# An antibody Fv against a Halopelagius protein

The target is a halobacterial output domain-containing protein from Halopelagius: MNSPNENSNYRPSVAVVEHVAEHLDSDPLALKPLSNAIDPDVLDTFAETGSVAPDSELRFSYLGCDVVVFGDGRVQLSQADDAGDSSDRDE

The starting Fv is: VH: EVQLQQSGAELVKPGASVKISCKASGYDFTEYFMNWVKQSRGKSLEWIGYILPLIDFTNYNQRFKGKATLTVDKSSSTAYIQLNSLTSEDSAVYYCARSRYDARSGMDYWGQGTSVTVSS VL: DIVMTQTTSSLSASLGDRVTISCRASQDIDNYLNWYQQKPDGTVKLLLYYASKLQSGVPSRFSGSGSGTDYSLTISNLEPEDIATYYCQQSDSRPPTFGGGTKLEIK

Structure prediction before any mutation:
């Protein structure tokens, strides 16, 4: 259900830009376009209901951030994997 | 090892259609873009478009809309390009090439190319 | 469309030489630039991505530099297997576009 009064029109592509802007302490409008890193329509199609399993992952880099988009539309910045999953491991 | 094996050379008449295959092995076919690239004799490379097999998503260079159709068969890990209404301008070598979702990664593995000759 | 220009279409060099191949974009592409090698038999291989990052399996004698609109591929210590045509390609904007190629020959 996507009525204007019930919520914002959630799109993973918009959420990625917002998460990265927050992480970088920057204005989302000042960021380089997401289309430089990945086709935004791929992200939004990937996360449509019924497209893939909810825990399916789509990983890419954007403005130095490691981004994960899940099949249910969740967005995470996966910086810990680079720092904690090196040959040294966090264990 | 990642391999992209393309179908053989085609000699076709003007106005006909041709369908080129690209069989992938050595990786998860559904999780990478499959790009198609055209190289006319003595000229540079032109990006035609890509398909993401996982979700059947396509994106085309505007120049090739109506000319090219990209499809996949996930069960055989094979990508296809169909070229319609062929003219001498379509004579070229056509490559399939894999890429990650990330635009920084480039097209990291290429098929051997398929020569298409359109002769009157 | 972003136009990629490789002014030098053909380059001759001797074994062991250091050669530099230039590529210019019609607008700032923010290091979203890849380099490809095409052998005479048509085989194509990614050498560098994101202007300067070396693709796995590519010898370290290949390197990339540049920013903005001007980029370069450098081959140190030229070897016979480096006879090829080299293409730059931008991925900053759709459609991705290629330079015209620089054919490298050994004299």
């Amino acid at each position: 259900m996507n009525s204007p009064n019930e919520n914002s029109n959630y799109r993973p592509s918009v959420a990625v830009v917002e998460h990265v802007a927050e992480h970088l302490d920057s204005d989302p409008l000042a960021l380089k376009p997401l289309s430089n890193a990945i086709d935004p329509d791929v992200l939004d199609t990937f996360a449509e209901t019924g497209s893939v399993a909810p825990d399916s992952e789509l990983r890419f880099s954007y403005l130095g951030c490691d981004v994960v988009v899940f099949g249910d539309g969740r967005v995470q910045l996966s910086q810990a994997d680079d720092a904690g999953d090196s040959s040294d491991r966090d264990e | 090892e990642v391999q992209l094996q393309q179908s053989g050379a085609e000699l076709v008449k003007p106005g006909a259609s041709v369908k080129i295959s690209c069989k992938a092995s050595g990786y998860d076919f559904t999780e990478y873009f499959m790009n198609w690239v055209k190289q006319s004799r003595g000229k540079s490379l032109e990006w035609i478009g890509y398909i993401l097999p996982l979700i059947d998503f396509t994106n085309y260079n505007q120049r090739f809309k109506g000319k090219a159709t990209l499809t996949v068969d996930k069960s055989s890990s094979t990508a296809y390009i169909q070229l319609n209404s062929l003219t001498s301008e379509d004579s070229a070598v056509y490559y399939c090439a894999r890429s990650r979702y990330d635009a920084r990664s480039g097209m990291d593995y290429w098929g051997q190319g398929t020569s298409v000759t359109v002769s009157s | 469309d972003i136009v990629m220009t490789q002014t030098t279409s053909s380059l001759s060099a001797s074994l062991g030489d250091r050669v530099t191949i230039s590529c210019r974009a019609s607008q700032d592409i923010d290091n979203y630039l890849n380099w490809y090698q095409q052998k005479p038999d048509g085989t194509v291989k990614l050498l560098l991505y994101y202007a300067s990052k070396l693709q796995s399996g590519v010898p370290s004698r290949f390197s990339g530099s540049g920013s903005g609109t001007d980029y370069s591929l450098t081959i140190s210590n030229l070897e016979p297997e480096d006879i090829a045509t080299y293409y730059c390609q931008q991925s900053d904007s759709r459609p991705p576009t290629f330079g015209g190629g620089t054919k490298l020959e050994i004299k």

The site combines a hydrophobic patch (target Ile38, Val42, Phe46 and Leu58) with polar Asn36 and acidic Asp39 and Asp41. Numbering is sequential along each chain.

Nothing here is measured in a lab: structures are predicted, and their computed interface score decides each outcome. Each mutant is made from and compared with the template, the best design so far.

## The heavy-chain loops and their light-chain neighbours

Q: What comes of changing heavy-chain phenylalanine 57 to asparagine and aspartate 102 to histidine?

A: The mutant is far inferior by the score. In the template, Phe57 lies against target Asp39, Asp41, Val42 and Thr45, while Asp102 hydrogen-bonds to target Ser61. The mutant cannot be placed reliably, so its contacts are unknown.

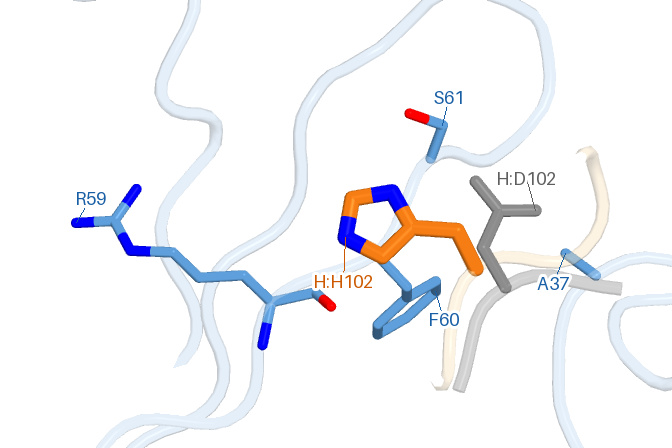
Heavy-chain aspartate 102 to histidine, overlaid on the template's pose near target Phe60 and Ser61, with the old side chain gray, the new orange and the target blue. Throughout, dashed lines are the polar contacts of just the one model drawn; the discussion ignores those that don't recur across predictions.

Q: What about heavy-chain tyrosine 50 to isoleucine, isoleucine 55 to leucine and tyrosine 101 to isoleucine?

A: These are expected to hurt badly, and the pose is uncertain. Isoleucine cannot reproduce Tyr50's hydrogen bond to target Asp39, and the other substitutions may disturb packing on the hydrophobic patch.

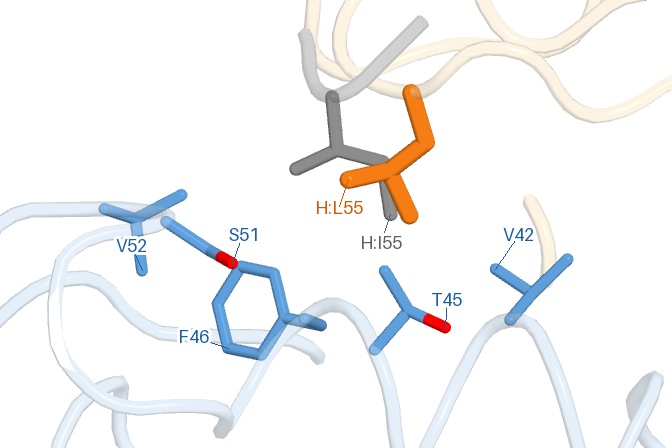
Heavy-chain isoleucine 55 to leucine, beside target Thr45 and Phe46.

Q: How does heavy-chain phenylalanine 57 to lysine fare with light-chain tyrosine 32 to threonine?

A: By the score it is far inferior, with no dependable pose. Lysine might suit the nearby acids, but the mutant gives up both the Phe57 ring and the Tyr32 ring that rests on target Asn36.

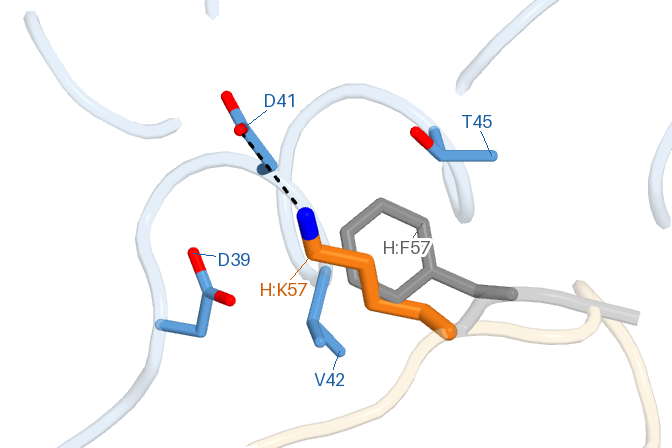
Heavy-chain phenylalanine 57 to lysine, near target Asp39, Asp41, Val42 and Thr45.

Q: What follows from heavy-chain leucine 52 to phenylalanine, with light-chain aspartate 30 to arginine and serine 91 to phenylalanine?

A: This mutant is superior by the score and becomes the template. Leu52 only grazes target Val42, whereas Phe52 packs against Val42 and Leu58, plausibly filling the patch better. Light-chain position 30 trades a salt bridge with target Lys32 for a hydrogen bond to Asn36, and Phe91 makes no lasting contact. Elsewhere, heavy-chain Tyr101 gains a hydrogen bond to the target's Arg59 backbone, while heavy-chain Phe57 leaves target Asp39. No single substitution can claim the gain.

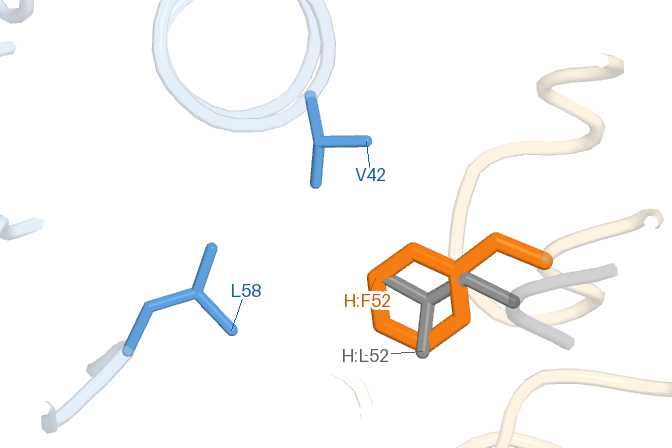
Heavy-chain leucine 52 to phenylalanine, beside target Val42 and Leu58.

## Around the hydrophobic patch

Q: What is the effect of heavy-chain isoleucine 55 to leucine and tyrosine 101 to valine, plus light-chain arginine 30 to tyrosine?

A: It is expected to hurt. Leu55 and Val101 keep their packing partners, but Val101 loses the bond to the target's Arg59 backbone. Tyr30 merely brushes target Lys32 instead of bonding to Asn36. Those lost hydrogen bonds may explain the decline.

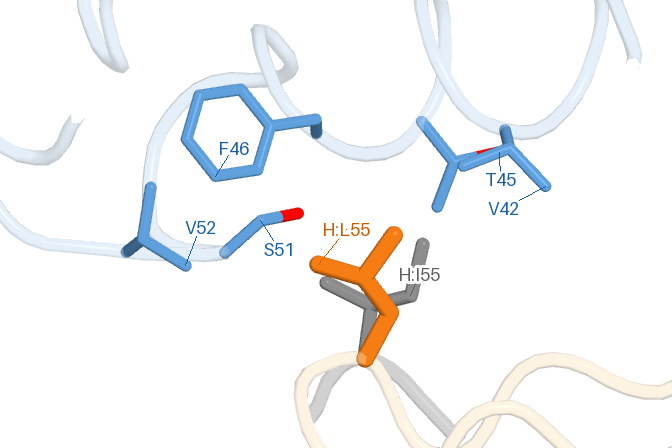
Heavy-chain isoleucine 55 to leucine, near target Val42, Thr45 and Phe46.

Q: And heavy-chain tyrosine 50 to alanine, tyrosine 101 to leucine and arginine 104 to proline?

A: The result is far inferior by the score. Ala50 no longer reaches target Asp39, and Leu101 adds contact with target Val42 but drops the Arg59 bond. Position 104 shifts its glancing contact from target Ser61 to Asn36. A new hydrogen bond from light-chain Tyr32 to Asn36 apparently cannot compensate.

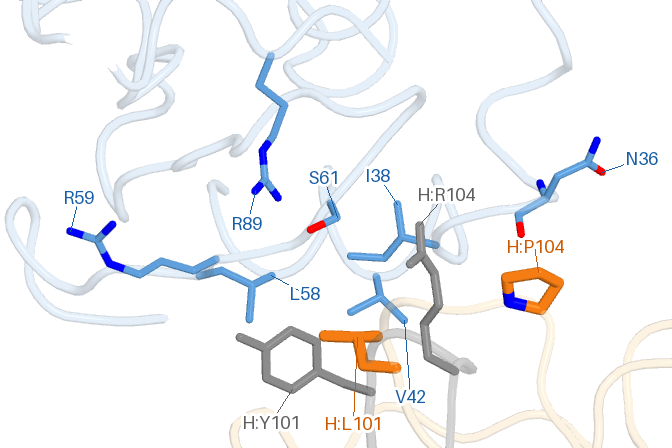
Heavy-chain tyrosine 101 to leucine and arginine 104 to proline, with target Asn36, Ile38, Leu58 and Arg59.

Q: What does heavy-chain aspartate 102 to serine do alongside light-chain tyrosine 32 to glutamate?

A: The pair should hurt greatly, and no trustworthy pose emerges. Asp102 only skims target Ala37 and Phe60 in this template, so its contacts explain little. Losing Tyr32's ring against target Asn36 may contribute.

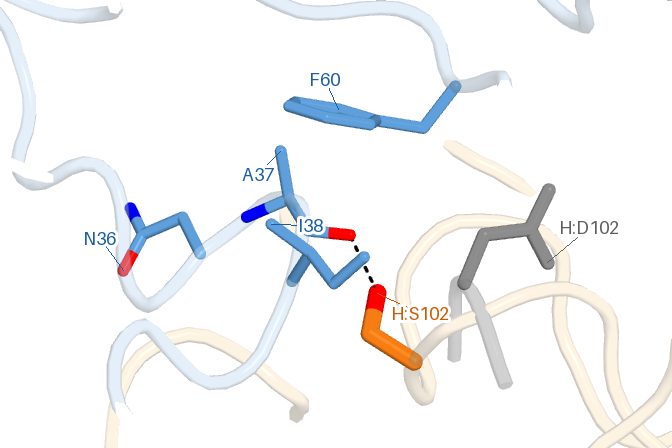
Heavy-chain aspartate 102 to serine, near target Ala37 and Phe60.

Q: How about heavy-chain tyrosine 50 to phenylalanine, with light-chain tyrosine 49 to glutamine and arginine 94 to lysine?

A: This is far inferior by the score, its placement unresolved. Target Asp39 takes a hydrogen bond from Tyr50 and a salt bridge from Arg94, so removing the hydroxyl and reshaping the cation may leave it poorly paired. Framework Tyr49 has no consistent target contact.

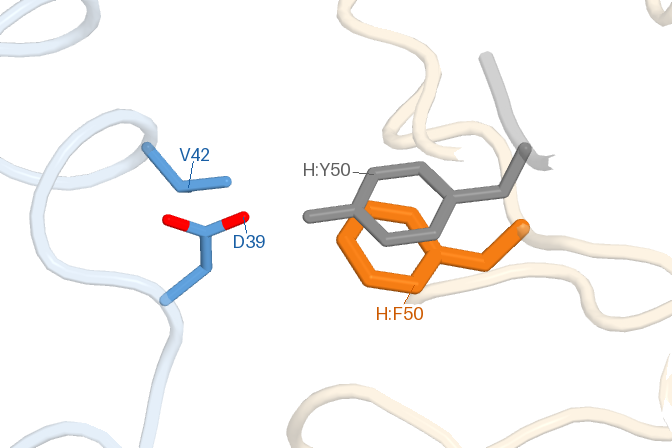
Heavy-chain tyrosine 50 to phenylalanine, beside target Asp39 and Val42.

Q: What if heavy-chain isoleucine 55 to leucine accompanies aspartate 102 to serine?

A: They are expected to hurt severely, leaving no reliable pose. Ile55's shape may suit target Val42, Thr45 and Phe46, but contacts hardly explain so large a drop, since Leu55 keeps those partners in an earlier mutant.

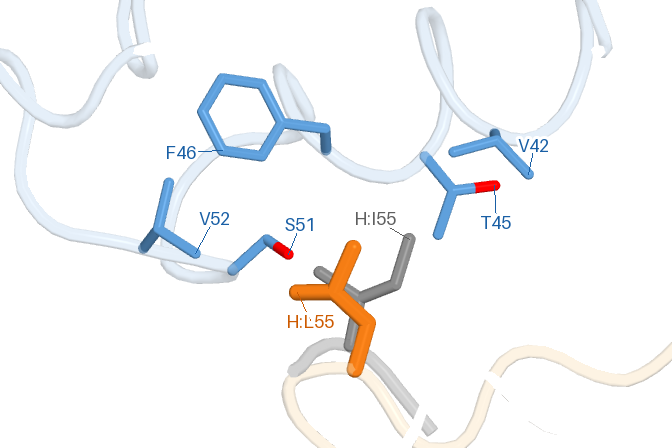
Heavy-chain isoleucine 55 to leucine, overlaid on the template's pose near target Val42, Thr45 and Phe46.

Q: How do heavy-chain phenylalanine 33 to aspartate and isoleucine 55 to valine compare?

A: They prove far inferior by the score. The pose is uncertain, but aspartate puts charge where Phe33 meets nonpolar target Val42, and valine offers the patch less surface.

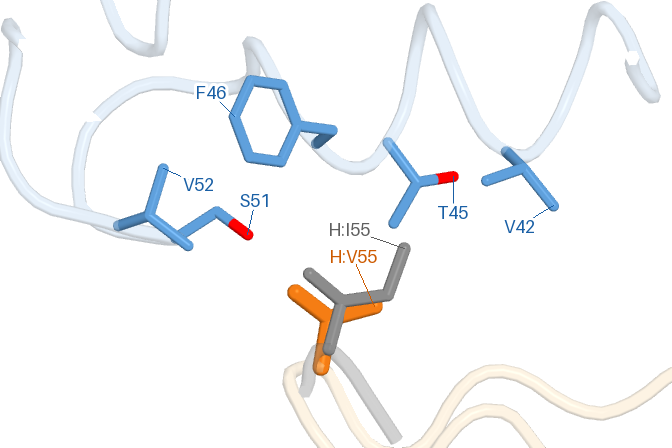
Heavy-chain isoleucine 55 to valine, overlaid on the template's pose near target Val42 and Phe46.

## The rim and the centre

Q: What happens with heavy-chain arginine 104 to tyrosine and light-chain tyrosine 50 to arginine?

A: These are expected to hurt badly, and the complex is poorly defined. Contacts do not explain it: Arg104 only grazes target Ser61, and light-chain Tyr50 has no regular partner.

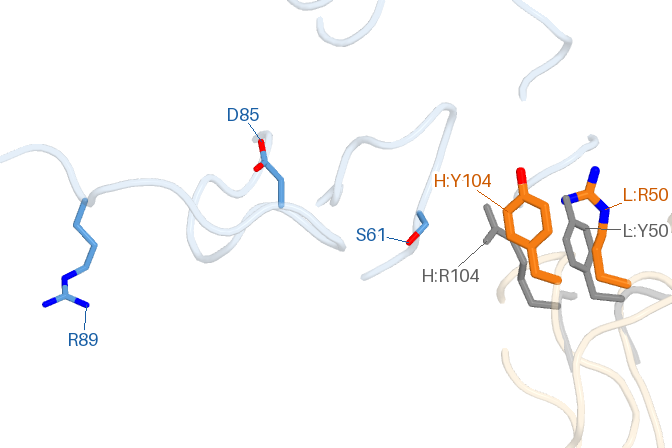
Heavy-chain arginine 104 to tyrosine and light-chain tyrosine 50 to arginine, with target Ser61, Asp85 and Arg89.

Q: What about reverting heavy-chain phenylalanine 52 to leucine and light-chain arginine 30 to aspartate?

A: The reversion is far inferior by the score and lacks a credible pose. Light-chain Phe91 remains, so the earlier gain probably depends on Phe52's packing, Arg30's bond to target Asn36, or both.

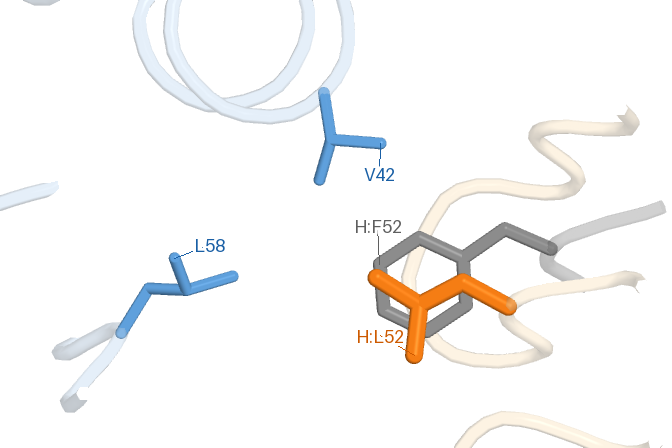
Heavy-chain phenylalanine 52 to leucine, beside target Val42 and Leu58.

Q: And heavy-chain isoleucine 55 to leucine and arginine 104 to proline, with light-chain arginine 30 to aspartate?

A: Together they should hurt greatly. The new contacts are uncertain, but Arg30's bond to target Asn36 is given up, and proline may distort CDR-H3.

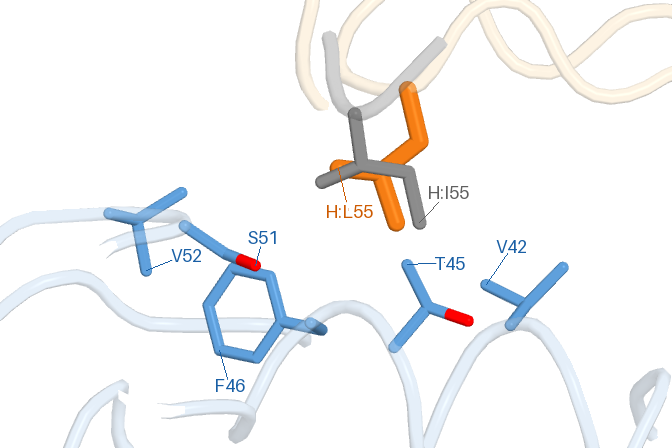
Heavy-chain isoleucine 55 to leucine, with target Val42, Thr45 and Phe46.

## Around target Asp39 and Asp41

Q: What comes of heavy-chain asparagine 59 to lysine and alanine 103 to phenylalanine?

A: The pair is expected to help, and this mutant becomes the template. Lys59 replaces a hydrogen bond to target Asp39 with salt bridges to Asp39 and Asp41. Where Ala103 just brushes target Ala37, Phe103 covers Asn36 through Asp39, and its backbone hydrogen-bonds to that of Ala37. Charge pairing and broader packing may both contribute.

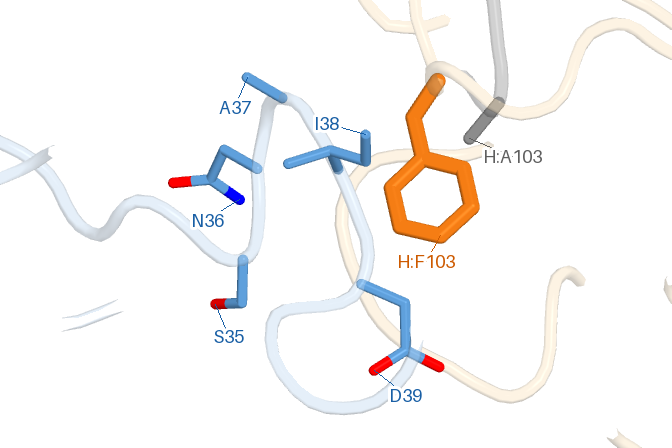
Heavy-chain alanine 103 to phenylalanine, beside target Ser35 through Asp39.

Q: How do heavy-chain phenylalanine 57 to glycine and lysine 59 to arginine fare?

A: By the score they are far inferior, without a settled pose. Arginine keeps the charge but may fit differently, while glycine removes the ring lying on target Asp41, Val42 and Thr45 and may loosen CDR-H2.

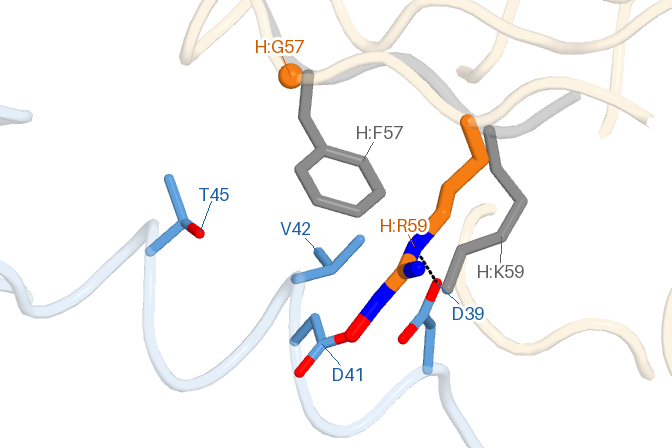
Heavy-chain phenylalanine 57 to glycine and lysine 59 to arginine, near target Asp39, Asp41, Val42 and Thr45.

Q: What is the effect of heavy-chain isoleucine 55 to histidine and arginine 98 to lysine?

A: It is expected to hurt severely, and placement is unreliable. Polar histidine may suit target Val42 and Phe46 poorly. Arg98 has no persistent target contact, so any effect there is probably indirect.

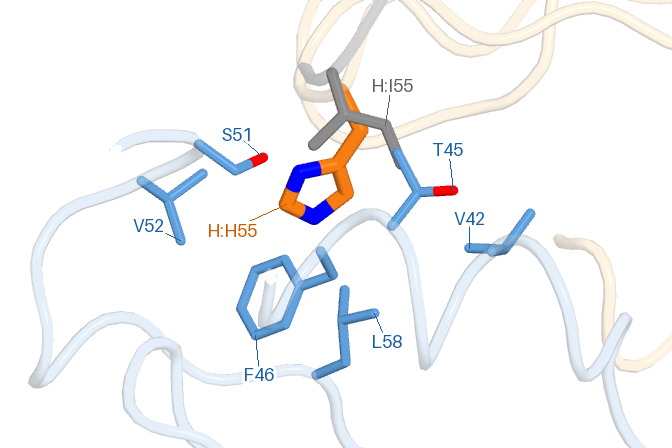
Heavy-chain isoleucine 55 to histidine, overlaid on the template's pose near target Val42, Thr45 and Phe46.

## The whole interface

The best design carries heavy-chain Phe52, Lys59 and Phe103 with light-chain Arg30 and Phe91. It is far superior to the start by the score, and its predicted interface is moderately confident.

Its sequence is: VH: EVQLQQSGAELVKPGASVKISCKASGYDFTEYFMNWVKQSRGKSLEWIGYIFPLIDFTKYNQRFKGKATLTVDKSSSTAYIQLNSLTSEDSAVYYCARSRYDFRSGMDYWGQGTSVTVSS VL: DIVMTQTTSSLSASLGDRVTISCRASQDIRNYLNWYQQKPDGTVKLLLYYASKLQSGVPSRFSGSGSGTDYSLTISNLEPEDIATYYCQQFDSRPPTFGGGTKLEIK

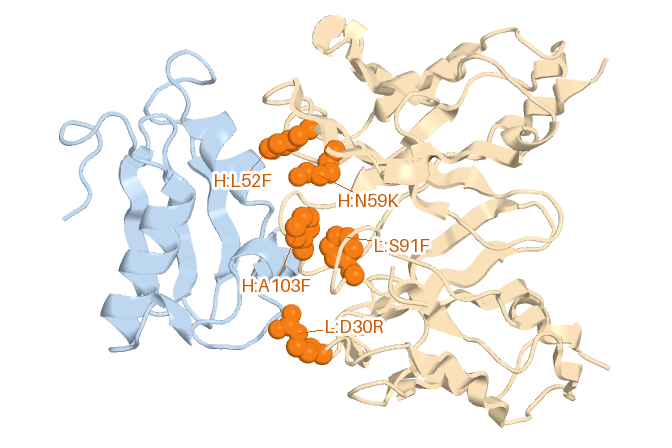
The final complex, with the target pale blue, the binder pale orange and side chains that differ from the start as orange spheres.

The predictions favor aromatic and branched nonpolar side chains over the hydrophobic patch: heavy-chain Phe33, Phe52, Leu54, Ile55 and Phe57, with Phe103 along target Asn36 through Asp39. They also favor heavy-chain Lys59 facing the target's acids, and hydrogen bonds from heavy-chain Tyr50 to Asp39, heavy-chain Tyr101 to the Arg59 backbone and light-chain Arg30 to Asn36.

They disfavor removing those tyrosines' hydroxyls, losing the Phe57 ring, or putting polar groups on the patch. Because every mutant combines substitutions, each of these single-position preferences remains an inference.